# Substitutions in an antibody Fv against an archaeal HEPN domain-containing protein

The target is a HEPN domain-containing protein from Archaea.

Target sequence: MNAESHLKRGKEIRKSIDLLKSDKDHTSSIVELTYGCSMHYIAYGCETRFGAHKDIHTGLQRFLRERDEEEIAIAFGRLETIRHGRWYGGKGNGETVDEVLKILNQIIRWANED

Starting Fv, numbered sequentially along each chain: VH: EVKLHQSGAELVNPGASVKISCKAPGYSLTSFDIEWVKQRPGHGLEWIGEINPLINKKNYNEKFKDKATFTADTSSNTAYMQLSSLTSDDSAVYYCAKNDLQYWGQGTTVTVSS VL: DIELTQSPSSMYASLGERVTITCKASQDYADLLNWFQQKPGKSPKTLIYHADTLGDGVPSRFSGSGSGQDYSLIISSLEFEDMGIYYCLQFAYRTATFGGGTKLELK

The predicted pose of the binder on its target:
Amino acid sequence: MNAESHLKRGKEIRKSIDLLKSDKDHTSSIVELTYGCSMHYIAYGCETRFGAHKDIHTGLQRFLRERDEEEIAIAFGRLETIRHGRWYGGKGNGETVDEVLKILNQIIRWANED
Amino acid sequence: EVKLHQSGAELVNPGASVKISCKAPGYSLTSFDIEWVKQRPGHGLEWIGEINPLINKKNYNEKFKDKATFTADTSSNTAYMQLSSLTSDDSAVYYCAKNDLQYWGQGTTVTVSS
Amino acid sequence: DIELTQSPSSMYASLGERVTITCKASQDYADLLNWFQQKPGKSPKTLIYHADTLGDGVPSRFSGSGSGQDYSLIISSLEFEDMGIYYCLQFAYRTATFGGGTKLELK
Repeated sequence: MNAESHLKRGKEIRKSIDLLKSDKDHTSSIVELTYGCSMHYIAYGCETRFGAHKDIHTGLQRFLRERDEEEIAIAFGRLETIRHGRWYGGKGNGETVDEVLKILNQIIRWANED
Repeated sequence: EVKLHQSGAELVNPGASVKISCKAPGYSLTSFDIEWVKQRPGHGLEWIGEINPLINKKNYNEKFKDKATFTADTSSNTAYMQLSSLTSDDSAVYYCAKNDLQYWGQGTTVTVSS
Repeated sequence: DIELTQSPSSMYASLGERVTITCKASQDYADLLNWFQQKPGKSPKTLIYHADTLGDGVPSRFSGSGSGQDYSLIISSLEFEDMGIYYCLQFAYRTATFGGGTKLELK
């Protein structure tokens, strides 16, 4: 998938997240959509910066660190931790949504830096 | 309803410092960023910067990097902005906000005496 | 450097009128553009985030449109309570910029 397709997909998923986030009953869906959305924006930002990207999550943190994107690697790693934590136990739903949206917005802002 | 509560009005001498507090009762500081905004009388809004308490990352508007200092105390769940070397140009209402300026504090008026 | 040009700086409009306020960005930041309303003596209130998503508790007469570099705030039918100053803001990676504001007054 090319960079422009990643950006388009990222924007589509972001609008779905915006529609859901006012409803506390959708926390797990928001976490999953945020994860997928962040992958698309990271792929876009990597392509525009480095002429290369990863389409899958495997090794993505390492790929980013090797290219001096430590802040985005940490952000994505935190998002992965939150996603796995959803499987093993409940957190405060409002705080979880706030945190994943914060992470996503950091990634979006980074991806569109000139 | 999300409410941010700021410390009260300050009347201060030129050259002094002031520290404004911002609390989000019921929410952990590590779950969201805190934004800071300035509004002088008769002027528009100016974005001062933001703090991400989870990773202790701070972004400042270049105009304010030598004026404002952000801190966060997760044990008291309180964010702070310190303004230093105050002049009459620093007389303004200062706001804190969360979730990319979606929820705003009531404002703190700082008056620098002549 | 982000530049955000908001137009008009002030305007008069009648009750029931459709009002359009525009915001032009110097760069495309993936539609991370928000609209705010501020009434005299009050904190700003978020109307629209991410270009077109209505904020919590905001009346449906408010809408946002646009993408890339050109954005609009629309009030479909002006009400008395809508008087105030309107601002756009765009986020970049490590900074954000407000537009200059639009003062909306009743004709």

All structures and binding effects described here are computed, not measured.

## Variant 1

The light chain takes F to K at position 91 and R to K at position 94. In the starting design, F91 rests against target R109, and R94 forms a salt bridge with target E71. Swapping in both lysines is predicted to leave a far weaker binder. No reliable pose emerges, although a positive charge beside target R109 is a plausible liability. The starting design remains the current lead.

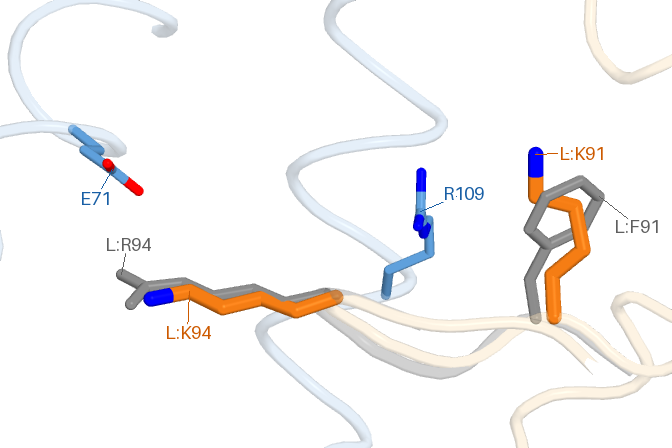
Light-chain F to K at position 91 and R to K at position 94, with old side chains gray, new ones orange, and target E71 and R109 blue. These views use one predicted model apiece and draw its polar contacts as dashes; the text counts only contacts that most of the models share.

## Variant 2

Heavy-chain L to F at position 54 accompanies light-chain A to E at position 92, Y to F at position 93 and R to G at position 94. The old residues collectively contact target E71, R78, R109, W110 and E113. Should these substitutions be made, recognition is expected to deteriorate sharply. The complex cannot be modelled with confidence, and no single substitution can be blamed.

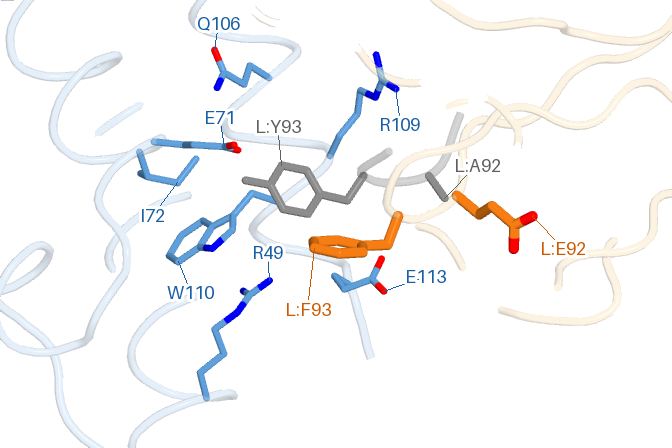
Light-chain A to E at position 92 and Y to F at position 93, laid onto the earlier pose near target E71, R109 and W110.

## Variant 3

The substitution is L to I at light-chain position 32, where leucine lies against target I108 and R109. This variant is predicted to roughly keep the affinity of the current lead. Isoleucine touches the same residues, suggesting that either hydrophobic shape fits. It is not carried forward.

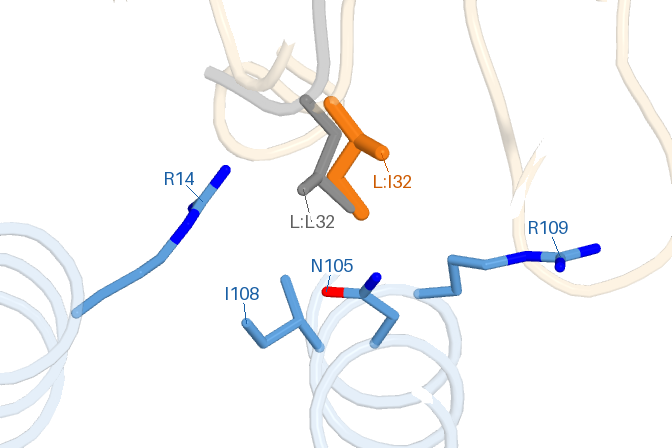
Light-chain L to I at position 32, with target I108 and R109.

## Variant 4

Y to N at light-chain position 29 replaces a ring that leans on target N112. Built from the current lead, this variant is computed to be much the weaker binder. Its pose is uncertain, but asparagine may be too short to stand in for tyrosine.

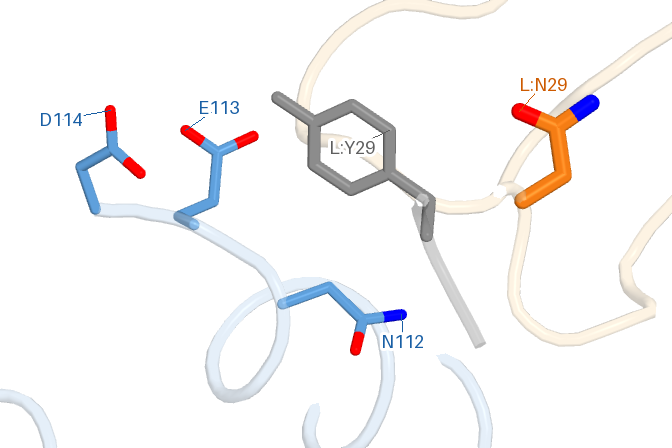
Light-chain Y to N at position 29, with target N112, E113 and D114.

## Variant 5

Heavy-chain F to L at position 32 joins light-chain Y to I at position 29. The phenylalanine grazes target K102, while the tyrosine contacts target N112. Swapping in this pair greatly weakens predicted binding. Both aromatic rings are lost, but their effects cannot be separated, and there is no dependable pose to inspect.

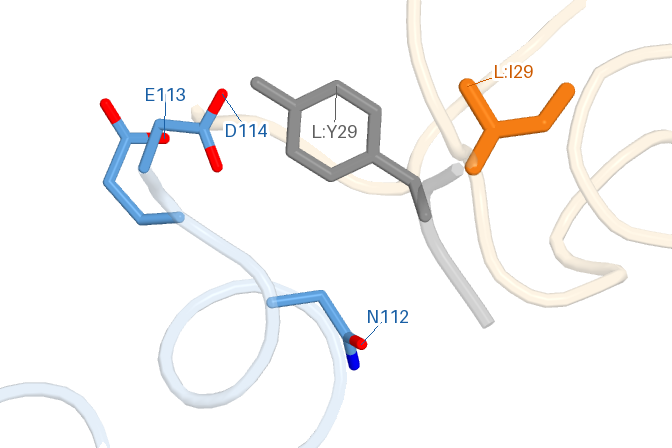
Light-chain Y to I at position 29, laid onto the earlier pose near target N112.

## Variant 6

R to D at light-chain position 94 reverses the charge paired with target E71. With this substitution, recognition is predicted to deteriorate severely. No convincing pose results. The likely cause is that an attraction to target E71 becomes a repulsion.

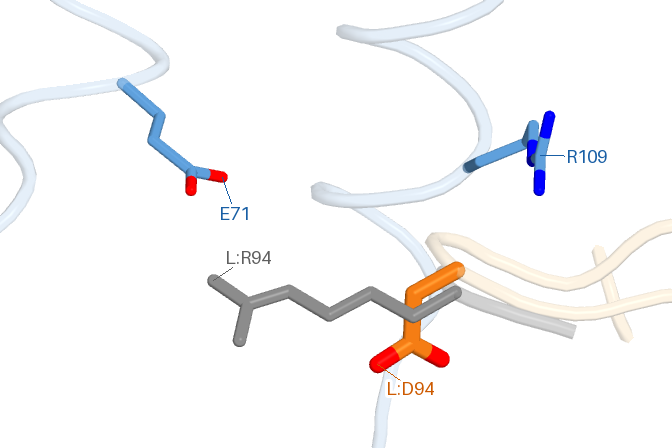
Light-chain R to D at position 94, laid onto the earlier pose near target E71 and R109.

## Variant 7

The substitution is Y to K at light-chain position 93. Tyrosine hydrogen-bonds to target E71 and lies across target R109, W110 and E113. The variant is expected to retain about the same affinity. Lysine keeps the backbone hydrogen bond to target R109 and touches target R109, W110 and D114, but approaches the positive target R49. Gains and losses elsewhere may balance, and the current lead stays.

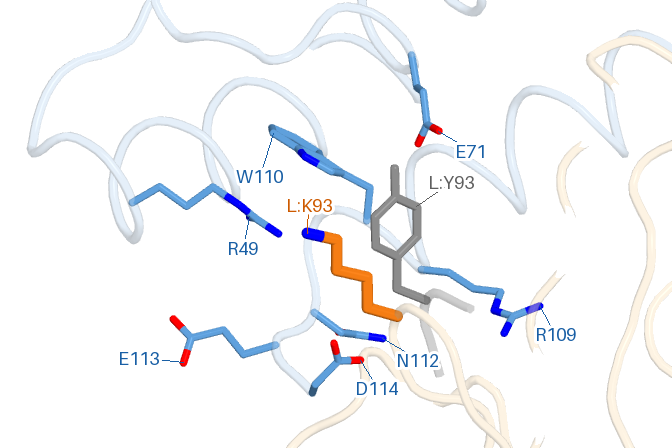
Light-chain Y to K at position 93, with target R49, R109, W110 and D114.

## Variant 8

S to V at heavy-chain position 31 replaces a residue that touches target E95 and shares a backbone hydrogen bond with target E99. Beside the current lead, this variant is modelled as the stronger binder. Valine nestles against target K91 and E99, while heavy-chain D33, E35 and D100 gain salt bridges to target K102. Similar bridges from D33 and E35 appear in variant 3 without benefit, so valine's added nonpolar surface may matter more. This becomes the current lead.

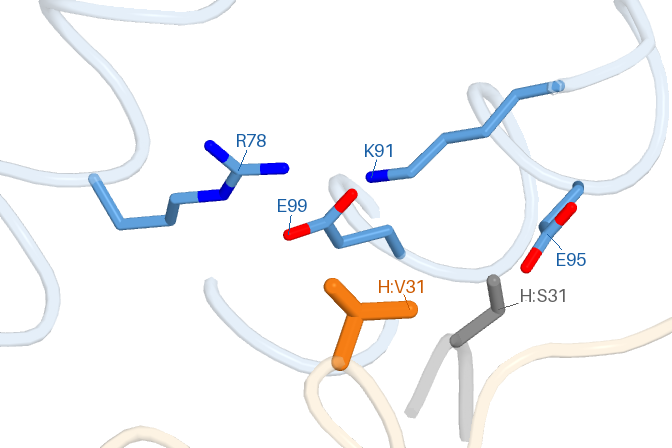
Heavy-chain S to V at position 31, with target K91, E95 and E99.

## Variant 9

The light chain takes D to T at position 52 and T to S at position 53. D52 forms a salt bridge with target K15, and T53 hydrogen-bonds to target D18. Swapping in both is predicted to give a stronger binder. Serine preserves the bond to target D18, the new threonine has no lasting contact, and heavy-chain N52 gains a hydrogen bond to target Q106. These contacts do not clearly explain the gain. Both substitutions are carried forward.

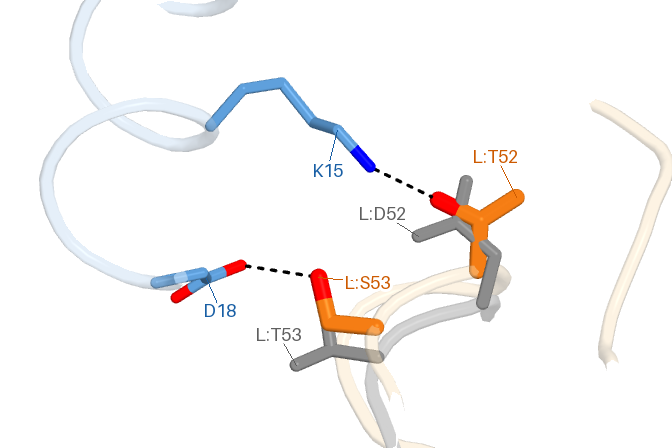
Light-chain D to T at position 52 and T to S at position 53, with target K15 and D18.

## Variant 10

T to K at light-chain position 95 alters a residue that only brushes target R109. Should it be made, computed recognition falls steeply. No trustworthy pose remains. A long, positive side chain may crowd the loop or repel target R109.

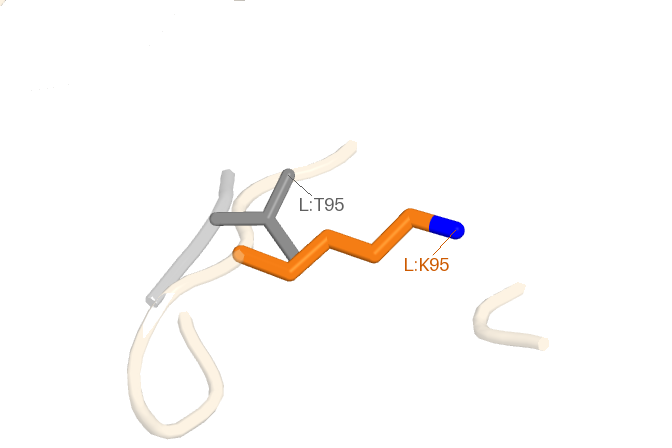
Light-chain T to K at position 95, with no target residue near enough to draw.

## Variant 11

Y to I at light-chain position 93 replaces the tyrosine contacting target E71, R109, W110 and E113. This variant is predicted to lose much of its affinity, and its placement is uncertain. Since lysine is tolerated here, the shorter, branched isoleucine probably lacks the necessary reach.

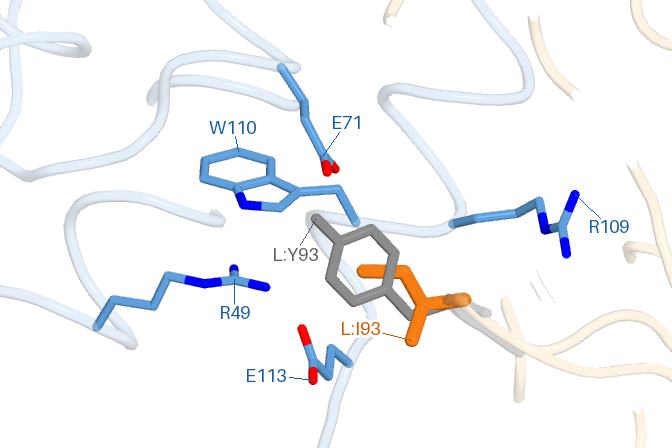
Light-chain Y to I at position 93, with target E71, R109, W110 and E113.

## Variant 12

N to D at heavy-chain position 52 changes the amide that hydrogen-bonds to target Q106. Made from the current lead, this variant is the stronger predicted binder. Aspartate sits against target K102 and forms a salt bridge with it. Adding a complementary charge with little change in shape apparently outweighs losses elsewhere, including the bridge from heavy-chain K98 to target D98. This becomes the current lead.

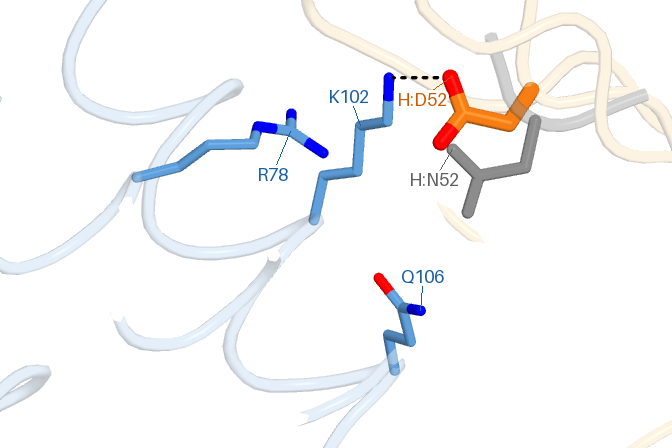
Heavy-chain N to D at position 52, with target R78, K102 and Q106.

## Variant 13

The substitution is F to D at heavy-chain position 32, whose ring lightly touches target D98 and K102. Swapping in aspartate is expected to leave a far weaker binder. The new carboxylate lies near target D98, and heavy-chain N99 loses its hydrogen bond to that residue. Repulsion is a likely cause, and the ring may also support its own loop.

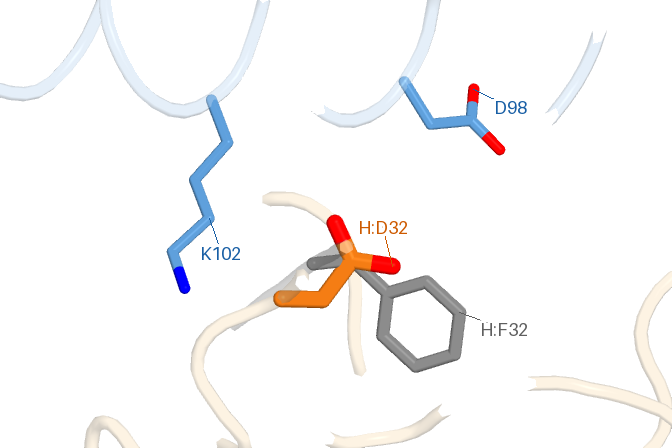
Heavy-chain F to D at position 32, with target D98 and K102.

## Variant 14

Heavy-chain V to P at position 31 comes with light-chain D to G at position 31. The valine contacts target K91, E95, D98 and E99, and the aspartate pairs with target K11. Should both be made, modelled recognition worsens greatly. No pose is well defined. Proline may distort its loop and glycine cannot keep the salt bridge, so either could contribute.

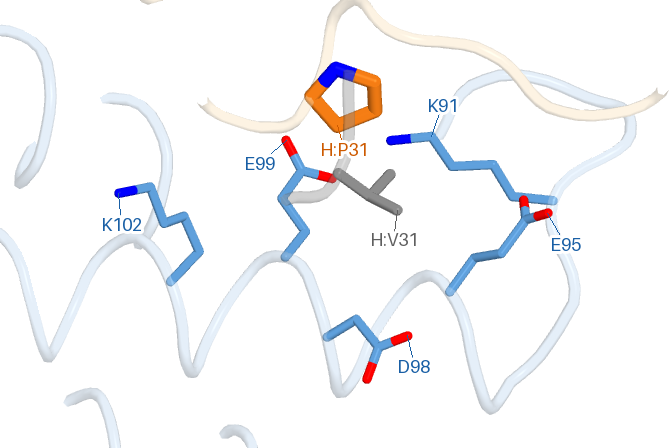
Heavy-chain V to P at position 31, with target K91, E95, D98 and E99.

## Variant 15

The light chain takes A to D at position 30 and H to K at position 50. The alanine backbone hydrogen-bonds to target R14, while the histidine touches target R14 and hydrogen-bonds to target D18. The variant is predicted to lose affinity. Aspartate gains salt bridges to target K11 and R14, and lysine to target D18. However, lysine also nears the positive target K21, and light-chain D31 loses its bridge to target K11. These costs may outweigh the new pairings.

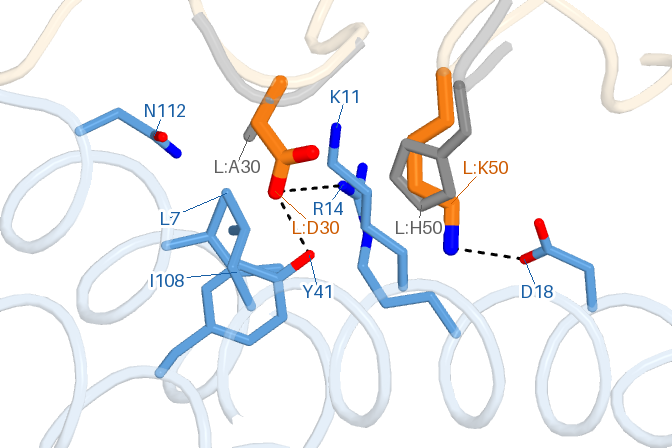
Light-chain A to D at position 30 and H to K at position 50, with target K11, R14 and D18.

## Variant 16

Heavy-chain D to E at position 100 joins light-chain Y to R at position 29, A to G at position 30 and Y to R at position 93. The first three old residues contact target N105, N112 and R14, respectively, while light-chain Y93 spans target E71, R109, W110 and E113. Compared with the current lead, this variant is computed to be the stronger binder.

Light-chain R93 preserves the tyrosine's packing and forms salt bridges with target E71 and E113, despite nearing target R49. Heavy-chain E100 and light-chain G30 keep their predecessors' contacts, and light-chain R29 only skims target N112. The new bridges are a plausible explanation, but no substitution is tested alone. All four are carried forward.

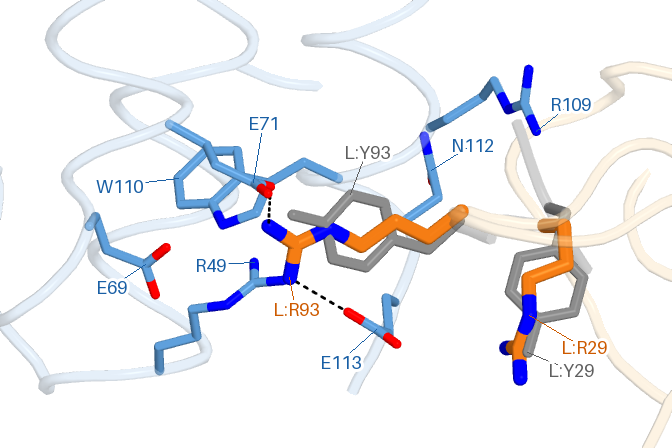
Light-chain Y to R at positions 29 and 93, with target E71, R109, N112 and E113.

## Variant 17

D to F at light-chain position 31 replaces the acid paired with target K11. Swapping in phenylalanine is predicted to leave a weaker binder. The ring settles against target K11, Y41 and I108, but the salt bridge disappears, as does the hydrogen bond from heavy-chain E100 to target N105. Added packing seems not to repay the lost polar contacts.

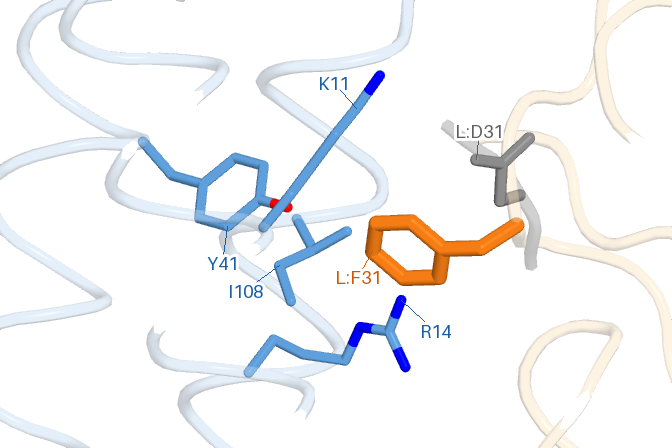
Light-chain D to F at position 31, with target K11, Y41 and I108.

## Variant 18

The substitution is S to R at heavy-chain position 28, whose backbone hydrogen-bonds to target E95. Should it be made, recognition is expected to continue essentially unaltered. Arginine keeps that bond and adds a salt bridge to target E95, while light-chain R93 loses its bridge to target E113. The effects may cancel, and the current lead stays.

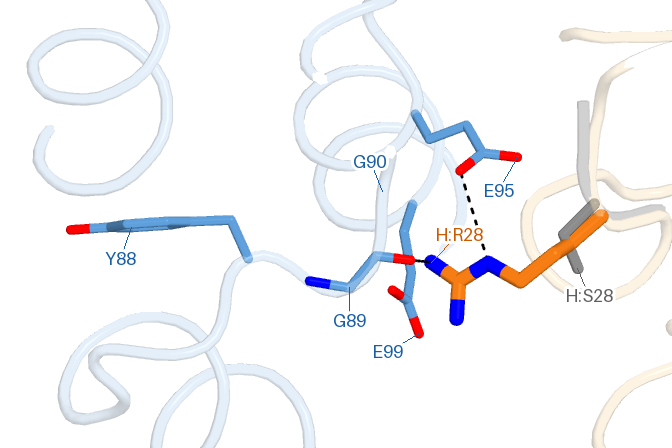
Heavy-chain S to R at position 28, with target E95 and E99.

## What this target wants from a binder

The best design is variant 16, predicted to bind far better than the start. It combines the substitutions of variants 8, 9, 12 and 16.

Final Fv: VH: EVKLHQSGAELVNPGASVKISCKAPGYSLTVFDIEWVKQRPGHGLEWIGEIDPLINKKNYNEKFKDKATFTADTSSNTAYMQLSSLTSDDSAVYYCAKNELQYWGQGTTVTVSS VL: DIELTQSPSSMYASLGERVTITCKASQDRGDLLNWFQQKPGKSPKTLIYHATSLGDGVPSRFSGSGSGQDYSLIISSLEFEDMGIYYCLQFARRTATFGGGTKLELK

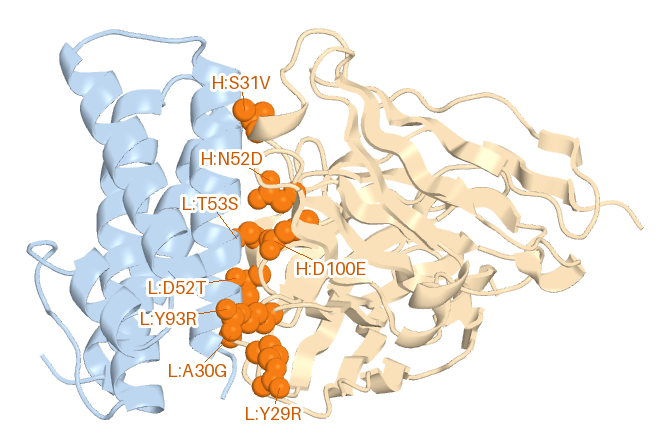
The final complex, with the target pale blue, the binder pale orange and side chains that differ from the start as orange spheres.

In the heavy chain, the predictions favor acids facing the target's basic residues, especially D52 at target K102. Heavy-chain E50 likewise pairs with target R109, though it is never varied. Near the acidic target D98 and E99, they favor nonpolar side chains: valine at heavy-chain position 31 and phenylalanine at 32.

In the light chain, they favor keeping F91 and an aliphatic residue at 32 against target R109, with arginine at 94 for target E71. Position 93 suits a long side chain that reaches across target R109 and W110, and position 29 may also need length. Light-chain D31 suits target K11, while light-chain H50 and S53 supply hydrogen bonds to target D18.

The predictions disfavor acids at heavy-chain position 32 or light-chain position 94. In the light chain, they also disfavor asparagine at 29, phenylalanine at 31, isoleucine at 93 and lysine at 95. An added salt bridge does not guarantee better predicted binding, particularly when an existing one is lost.